A binder to this site on holo-[acyl-carrier-protein] synthase from Paenibacillus faces a mixed surface. Helices, a strand and a loop place aromatic and aliphatic side chains beside charged ones, and the problem is to cover the nonpolar groups without stranding the polar ones away from water.

The target sequence is: MIRGIGMDLVSISFVEQMLEKCGELFVQQYYSMEERELFACKKRHAEHFLAGRFAAKEALLKAIGTGMNCELDWNELEFLNHPGGQPYLVRSRSLEPYVQQQDSIHVSISHHGDYAAAFIIIESSQ

The starting binder, a nanobody, is: EVQLVESGGGLVQPGRSLTLSCAASGFTVSNRFMGWYRQAPGKQRELVAAIAREAILYADSVKGRFTISRDNAKNSIYLQMNSLRPEDTALYYCARIIIYLNERAFVWGQGTQVTVSS

The predicted pose of the binder on its target:
């Protein structure tokens, strides 16, 4: 049973602007330490990586239905990659009020032109 | 309701110090992206200092003179302003800074006036 769906589009140019205007404050506020380590290895495409993760976090907030008013810290929403490159959400205690432990969370991230897109499905095992 | 209330402004002589306070309600300031902005007469509102989780950013014109800080127990941020100059005269605003849906959005306080007069 599908409990929630979220999709989001993030402009890569907007992320570049936030990096220019806010620098380290933007990155520390919106990305986990592990996500920051991942994008440090992507020197030529860091903004594509950051935009994809930002889109995934926005899509997650849409799928759980709380929007911007939830008390989640975005840097505690962590999207990493399996060895084959597939993105996944790291389950953390900060998500417990919003996602049941038995739920499955499916993530897809894609890039085209100036946009990163992310799609989230929250699925009940029951 | 989310609110930011600034205090501590006033009239001071050049070279003196002031501390601005910003009390938040309706959300916790802990680990939030927040800042101090100022608007001088006839000018646009400009960033003075910002604080996020661990990072702090200052405008070049205030580096070494101003210090932003956060007190989680009082749910407040502060701006310590030392060595004040006439060009620091402005209406000072506390802000919560939110980046969402390709926009940088702000929650503003009402502002507190700082006047530095020789």
């Amino acid at each position: 049973m599908i409990r929630g769906i979220g999709m989001d589009l993030v402009s890569i140019s907007f992320v570049e602007q936030m990096l220019e205007k806010c620098g380290e404050l933007f990155v520390q506020q919106y990305y986990s330490m592990e996500e920051r380590e991942l994008f440090a290895c992507k020197k030529r495409h860091a903004e594509h990586f950051l935009a994809g993760r930002f889109a995934a976090k926005e899509a997650l907030l849409k799928a759980i239905g709380t929007g911007m008013n939830c008390e989640l810290d975005w840097n505690e929403l962590e999207f990493l990659n399996h060895p084959g490159g597939q993105p996944y959400l790291v389950r953390s205690r900060s998500l417990e009020p919003y996602v049941q432990q038995q739920d499955s969370i499916h993530v897809s991230i894609s890039h085209h032109g100036d946009y990163a897109a992310a799609f989230i499905i929250i699925e009940s095992s029951q | 309701e989310v609110q930011l209330v600034e205090s501590g402004g006033g009239l001071v002589q050049p070279g003196r110090s002031l501390t601005l306070s910003c009390a938040a309600s309706g959300f916790t300031v802990s680990n939030r992206f927040m800042g101090w902005y100022r608007q001088a007469p006839g000018k646009q509102r400009e960033l003075v200092a910002a604080i996020a989780r661990e990072a702090i950013l200052y405008a070049d014109s205030v580096k070494g003179r101003f210090t932003i800080s956060r007190d989680n127990a009082k749910n407040s941020i502060y701006l310590q302003m030392n060595s004040l100059r006439p060009e620091d005269t402005a209406l000072y605003y506390c802000a919560r800074i939110i980046i969402y849906l390709n926009e940088r959005a702000f929650v503003w306080g009402q502002g507190t006036q700082v006047t530095v007069s020789s």

Residues are numbered sequentially along each chain, not by an antibody scheme. All structures and all shifts in binding described here come from calculation, not experiment. Each round alters the baseline, the best design so far.

The first round puts lysine in place of Phe27 in CDR1 and arginine in place of Tyr100 in CDR3. Predicted affinity falls sharply, and the complex cannot be modelled reliably. Phe27 has no lasting contact with the target, whereas Tyr100 lies against the target's Glu58, Met68 and Trp74. Losing that ring is the likelier cause, although Phe27 may help support its own loop.

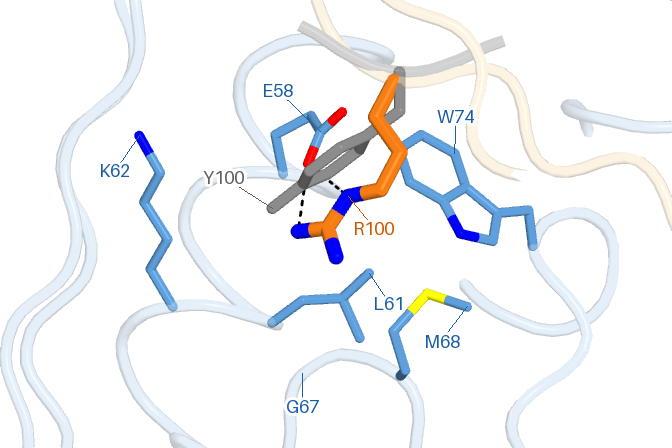
Arginine (orange) in place of Tyr100 (gray), with target residues in blue, including Glu58, Met68 and Trp74. Throughout, dashed lines are the polar contacts of just the one model drawn; the text goes by what most predictions agree on, which may be fewer bonds.

With arginine in place of Leu101 in CDR3, predicted binding is much weaker. Leu101 hydrogen-bonds through its backbone to the target's Glu58, and the variant finds no convincing position on the target. A nearby acid is evidently no guarantee that a long, positive side chain will fit.

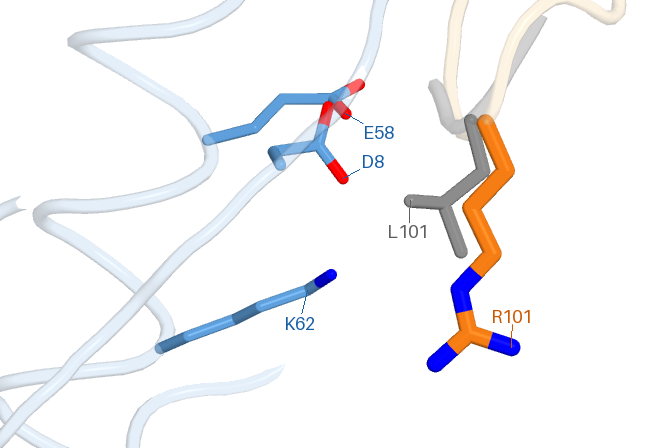
Arginine in place of Leu101, near the target's Asp8, Glu58 and Lys62.

Tyrosine in place of Arg32 in CDR1 is strongly disfavored by the calculation. The arginine forms salt bridges with Glu71 and Asp73 in a target loop. A neutral ring cannot replace that charge pairing, which probably explains why no dependable bound structure emerges.

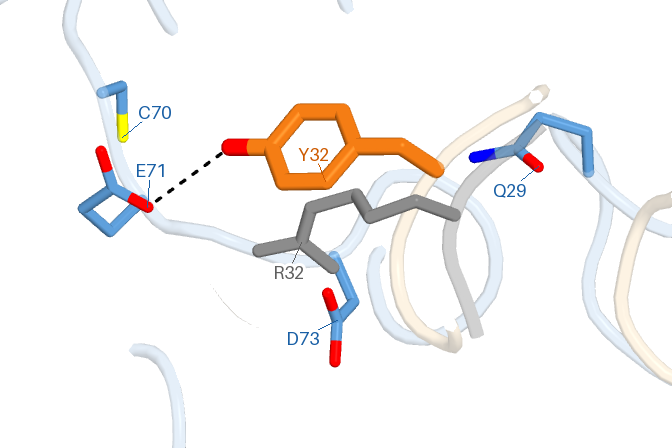
Tyrosine in place of Arg32, with the target's Gln29, Glu71 and Asp73.

Next come phenylalanine in place of Ile99 and glutamine in place of Glu103, both in CDR3. The predicted effect is strongly negative, leaving the binding mode uncertain. Ile99 nestles among the target's Phe14, Met18, Phe26, Tyr30 and Phe54, while Glu103 only grazes Phe14. Crowding of this hydrophobic pocket is plausible, though the two changes are not separated.

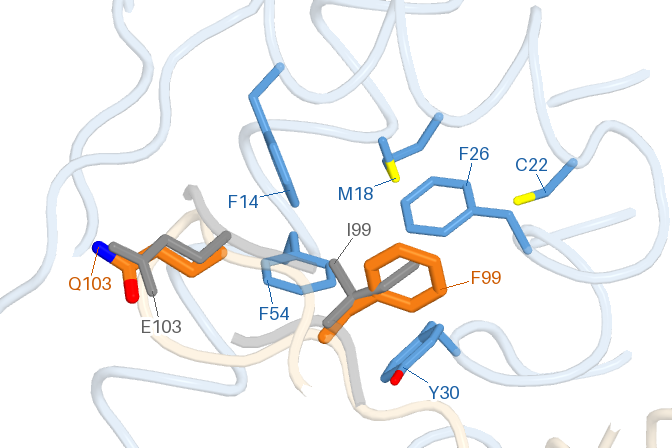
Phenylalanine in place of Ile99 and glutamine in place of Glu103, with the target's Phe14, Met18, Phe26, Tyr30 and Phe54.

With arginine in place of Glu103 and glutamate in place of Arg104, predicted affinity rises. Position 103 remains at the fringe of the target's Phe14. Arg104 holds a positive charge near the target's Lys21, whereas glutamate forms a salt bridge with that lysine and still rests on Met18. Turning repulsion into attraction is the likely benefit, even though the binder's Asn102 loses contact with Phe14. Both changes enter the baseline.

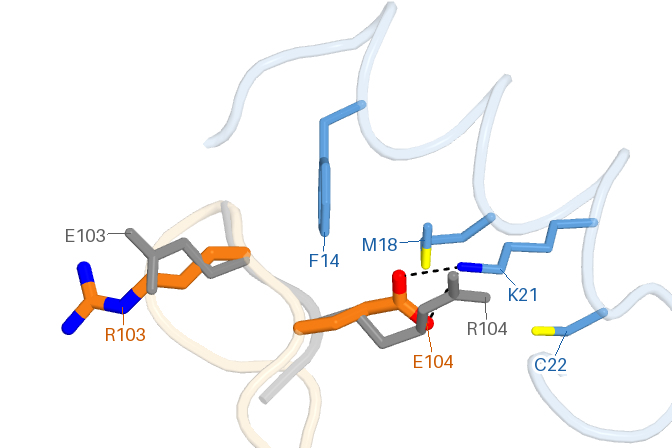
Arginine in place of Glu103 and glutamate in place of Arg104, beside the target's Phe14, Met18 and Lys21.

Leucine in place of Ile51 in CDR2 leaves predicted binding about the same. Either isomer merely brushes the target's Leu25. Elsewhere, the intermittent salt bridge from binder Arg32 to target Glu71 reappears. Isoleucine stays.

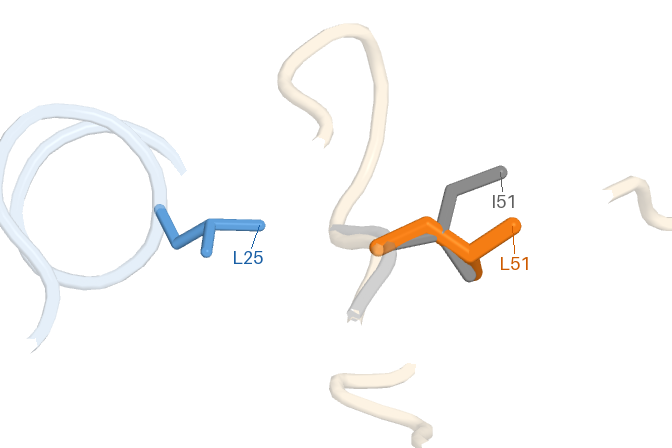
Leucine in place of Ile51, near the target's Leu25.

The modelled interface improves with glutamine in place of Leu57 in CDR2. Glutamine preserves the packing against the target's Leu25 and adds a hydrogen bond to the backbone of Lys21, so it appears to suit a border between nonpolar and polar surface. The binder's Ala50 also meets Leu25 and its Arg32 pairs with target Glu71, while its Asn31 loses a backbone hydrogen bond to target Gln29. Gln57 is carried forward.

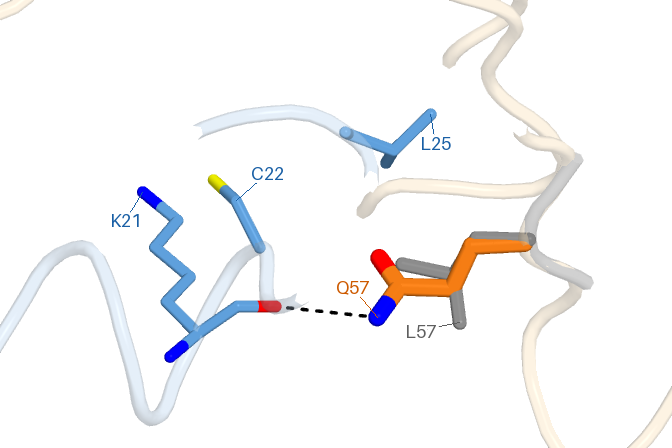
Glutamine in place of Leu57, with the target's Lys21, Cys22 and Leu25.

Phenylalanine in place of both Ile99 and Tyr100 makes predicted binding much weaker. At 99, the ring reaches the target's Cys22 but loses Phe54, suggesting that it sits differently in the pocket. At 100, it keeps the target's Met68 and Trp74 but gives up Glu58 and Gly67. Packing by the binder's Ala50 and Glu104 also diminishes, as though the misfit spreads.

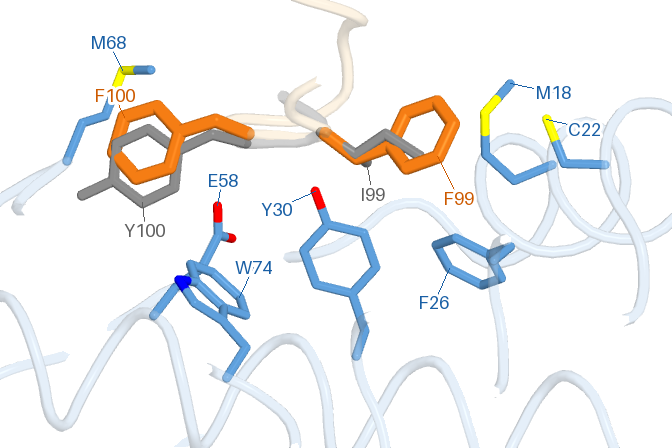
Phenylalanine in place of Ile99 and Tyr100, among target residues including Cys22, Tyr30, Met68 and Trp74.

Leucine in place of Ala105 in CDR3 is favored by the calculation. Alanine makes no persistent contact, but the longer leucine reaches the target's Met68, presumably burying more nonpolar surface. It joins the baseline.

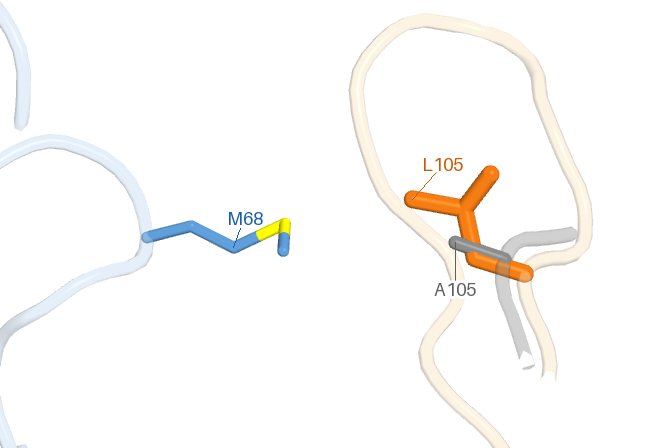
Leucine in place of Ala105, beside the target's Met68.

For methionine in place of Asn102 in CDR3, the predicted effect is roughly neutral. Asparagine hydrogen-bonds to the target's backbone at Leu9 and Ser11, while methionine lies against Val10, Ser11 and Phe14 without those bonds. Added packing seems to offset the lost polar contacts, and the baseline keeps asparagine.

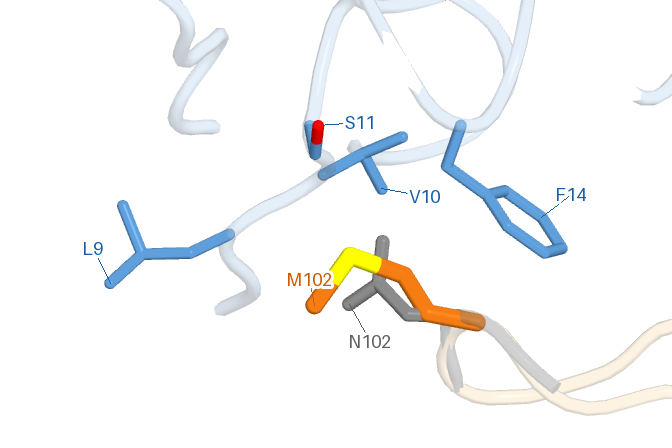
Methionine in place of Asn102, along the target's Leu9, Val10, Ser11 and Phe14.

With aspartate in place of Tyr100, predicted affinity falls steeply. The ring's contacts with the target's Glu58, Gly67, Met68 and Trp74 give way to a complex too uncertain to interpret. A short carboxylate would cover little of this surface and could repel Glu58.

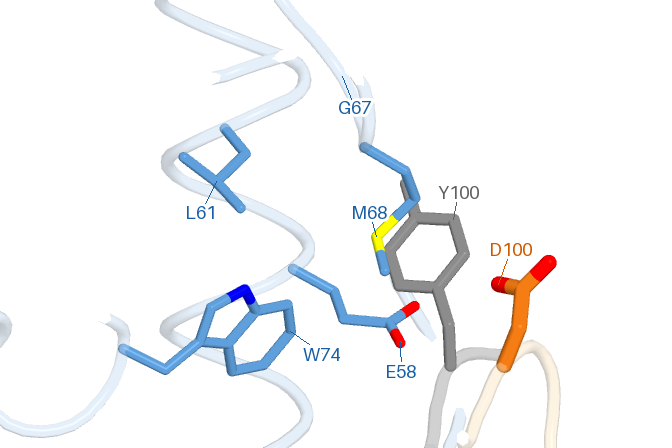
Aspartate in place of Tyr100, with the target's Glu58, Gly67, Met68 and Trp74.

The next round combines tryptophan in place of Ile97 in CDR3 with lysine in place of Tyr100, and the modelled interface deteriorates badly. Position 97 trades a faint contact with the target's Tyr30 for packing against Cys22. Lysine retains target Glu58 and Met68 but not Gly67 or Trp74, and the binder's Leu105 leaves Met68. This fits a need for a ring at 100, although tryptophan's bulk may contribute.

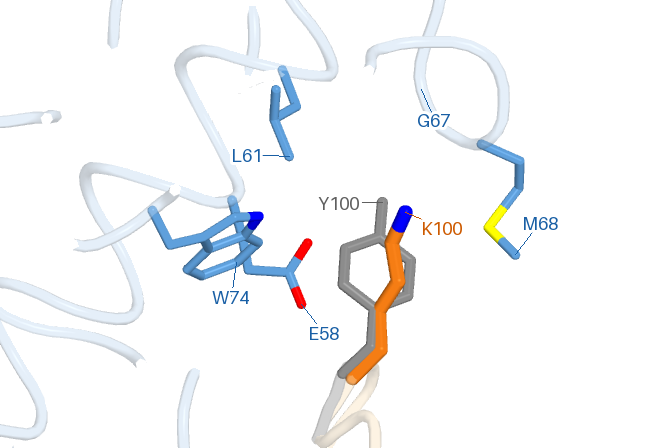
Lysine in place of Tyr100, with the target's Glu58, Gly67, Met68 and Trp74.

Valine in place of Ile99, together with phenylalanine in place of Tyr100, leaves predicted affinity essentially unchanged. Valine touches the same pocket residues as isoleucine, and phenylalanine covers the target's Glu58, Met68 and Trp74. The tyrosine hydroxyl thus seems dispensable, which points to Phe99 as the trouble in the earlier double-phenylalanine variant. Neither change is retained.

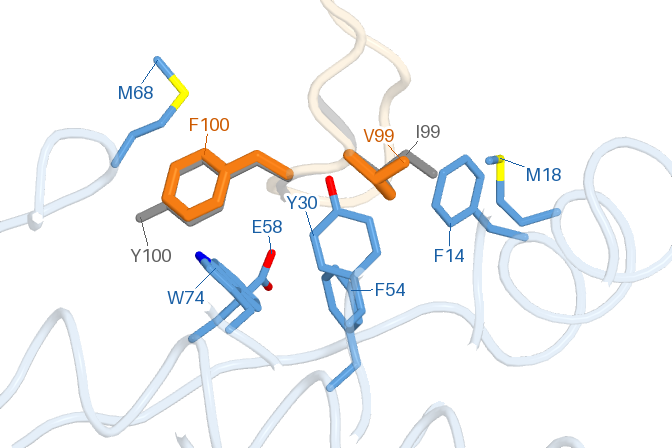
Valine in place of Ile99 and phenylalanine in place of Tyr100, with target residues including Tyr30, Phe54, Met68 and Trp74.

Predicted binding is weaker with threonine in place of Ala55 in CDR2. Alanine fits against the target's Glu24, Leu25 and Gln28, whereas threonine hydrogen-bonds to Gln28 but no longer packs against it. The binder's Phe33 and Glu54 lose backbone hydrogen bonds and its Ala50 loses packing, although its Asn31 regains a bond. The branched side chain may push the loops out of position.

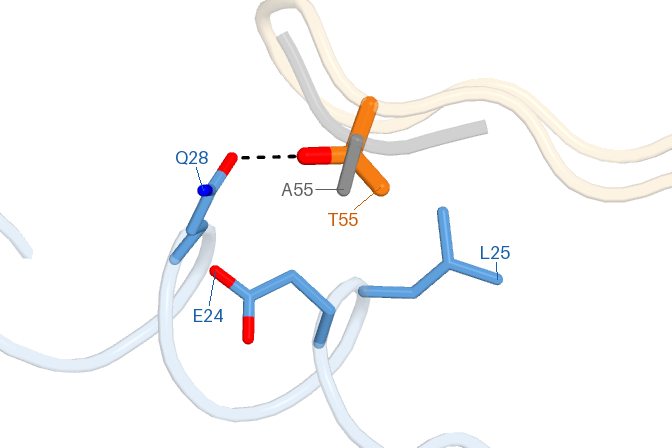
Threonine in place of Ala55, against the target's Glu24, Leu25 and Gln28.

Valine in place of Ile97 and aspartate in place of Leu101 together have a positive predicted effect. Valine, like isoleucine, hardly reaches the target's Tyr30. Aspartate keeps the backbone hydrogen bond to target Glu58 but brings a like charge near Asp8, and the binder's Asn102 gains contact with target Val10. These contacts do not readily explain the gain, and neither change can be credited alone. Both pass into the baseline.

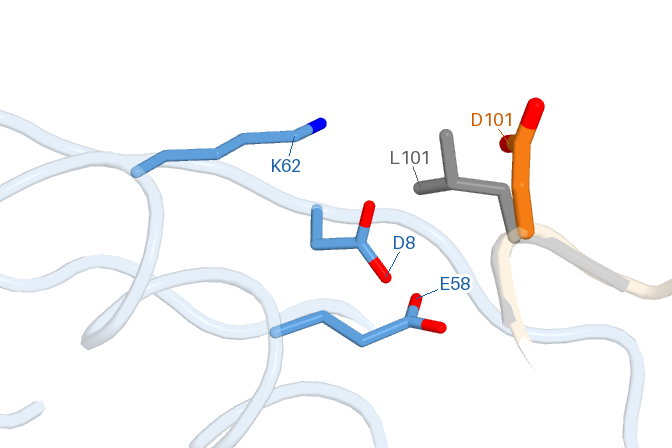
Aspartate in place of Leu101, near the target's Asp8, Glu58 and Lys62.

With tyrosine in place of both Arg32 and Arg103, predicted affinity falls. Position 103 stays marginal, but position 32 exchanges its salt bridge to the target's Asp73 for a glancing contact with Gln29. The binder's neighboring Phe33 also loses its hold on Gln29. The result agrees with the earlier single change at Arg32.

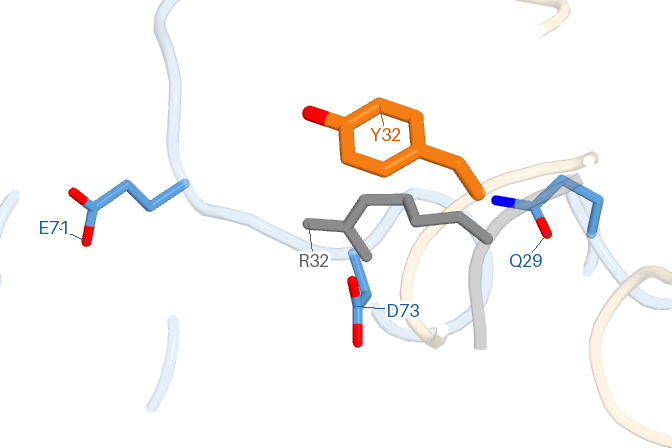
Tyrosine in place of Arg32, beside the target's Gln29, Glu71 and Asp73.

Methionine in place of Ala50 in CDR2, with valine in place of Ile99, is heavily disfavored by the calculation. Valine again preserves the pocket contacts, while methionine only skims the target's Cys22 and Leu25, losing alanine's packing on the latter. Since valine is tolerated in an earlier pairing, lack of room at 50 is the more likely cause.

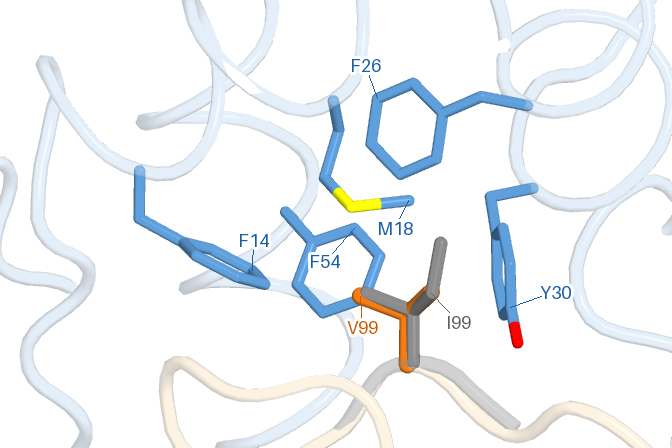
Valine in place of Ile99, among the target's Phe14, Met18, Phe26, Tyr30 and Phe54.

The best design of the series carries Gln57, Val97, Asp101, Arg103, Glu104 and Leu105. Its interface is modelled with confidence, and its predicted binding is much stronger than that of the start.

Its sequence is: EVQLVESGGGLVQPGRSLTLSCAASGFTVSNRFMGWYRQAPGKQRELVAAIAREAIQYADSVKGRFTISRDNAKNSIYLQMNSLRPEDTALYYCARVIIYDNRELFVWGQGTQVTVSS

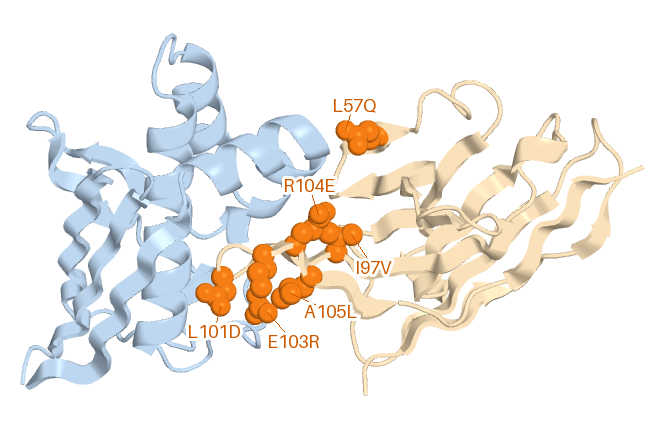
The final complex, with the target pale blue, the binder pale orange and side chains that differ from the start as orange spheres.

The predictions favor a binder whose CDR3 places a branched aliphatic side chain at 99 in the target's hydrophobic pocket and an aromatic ring at 100 against target Met68 and Trp74, with leucine at 105 extending the cover. Around this core, they favor complementary charges: arginine at 32 for the target's Asp73, and probably glutamate at 104 for its Lys21. Along the target helix bearing Leu25, CDR2 does best with small residues at 55 and probably 50, and with glutamine at 57, although that residue's hydrogen bond is absent from the final model. The calculations argue against charge at 100, arginine at 101, tyrosine at 32 and, by inference, extra bulk at 50, 55 or 99.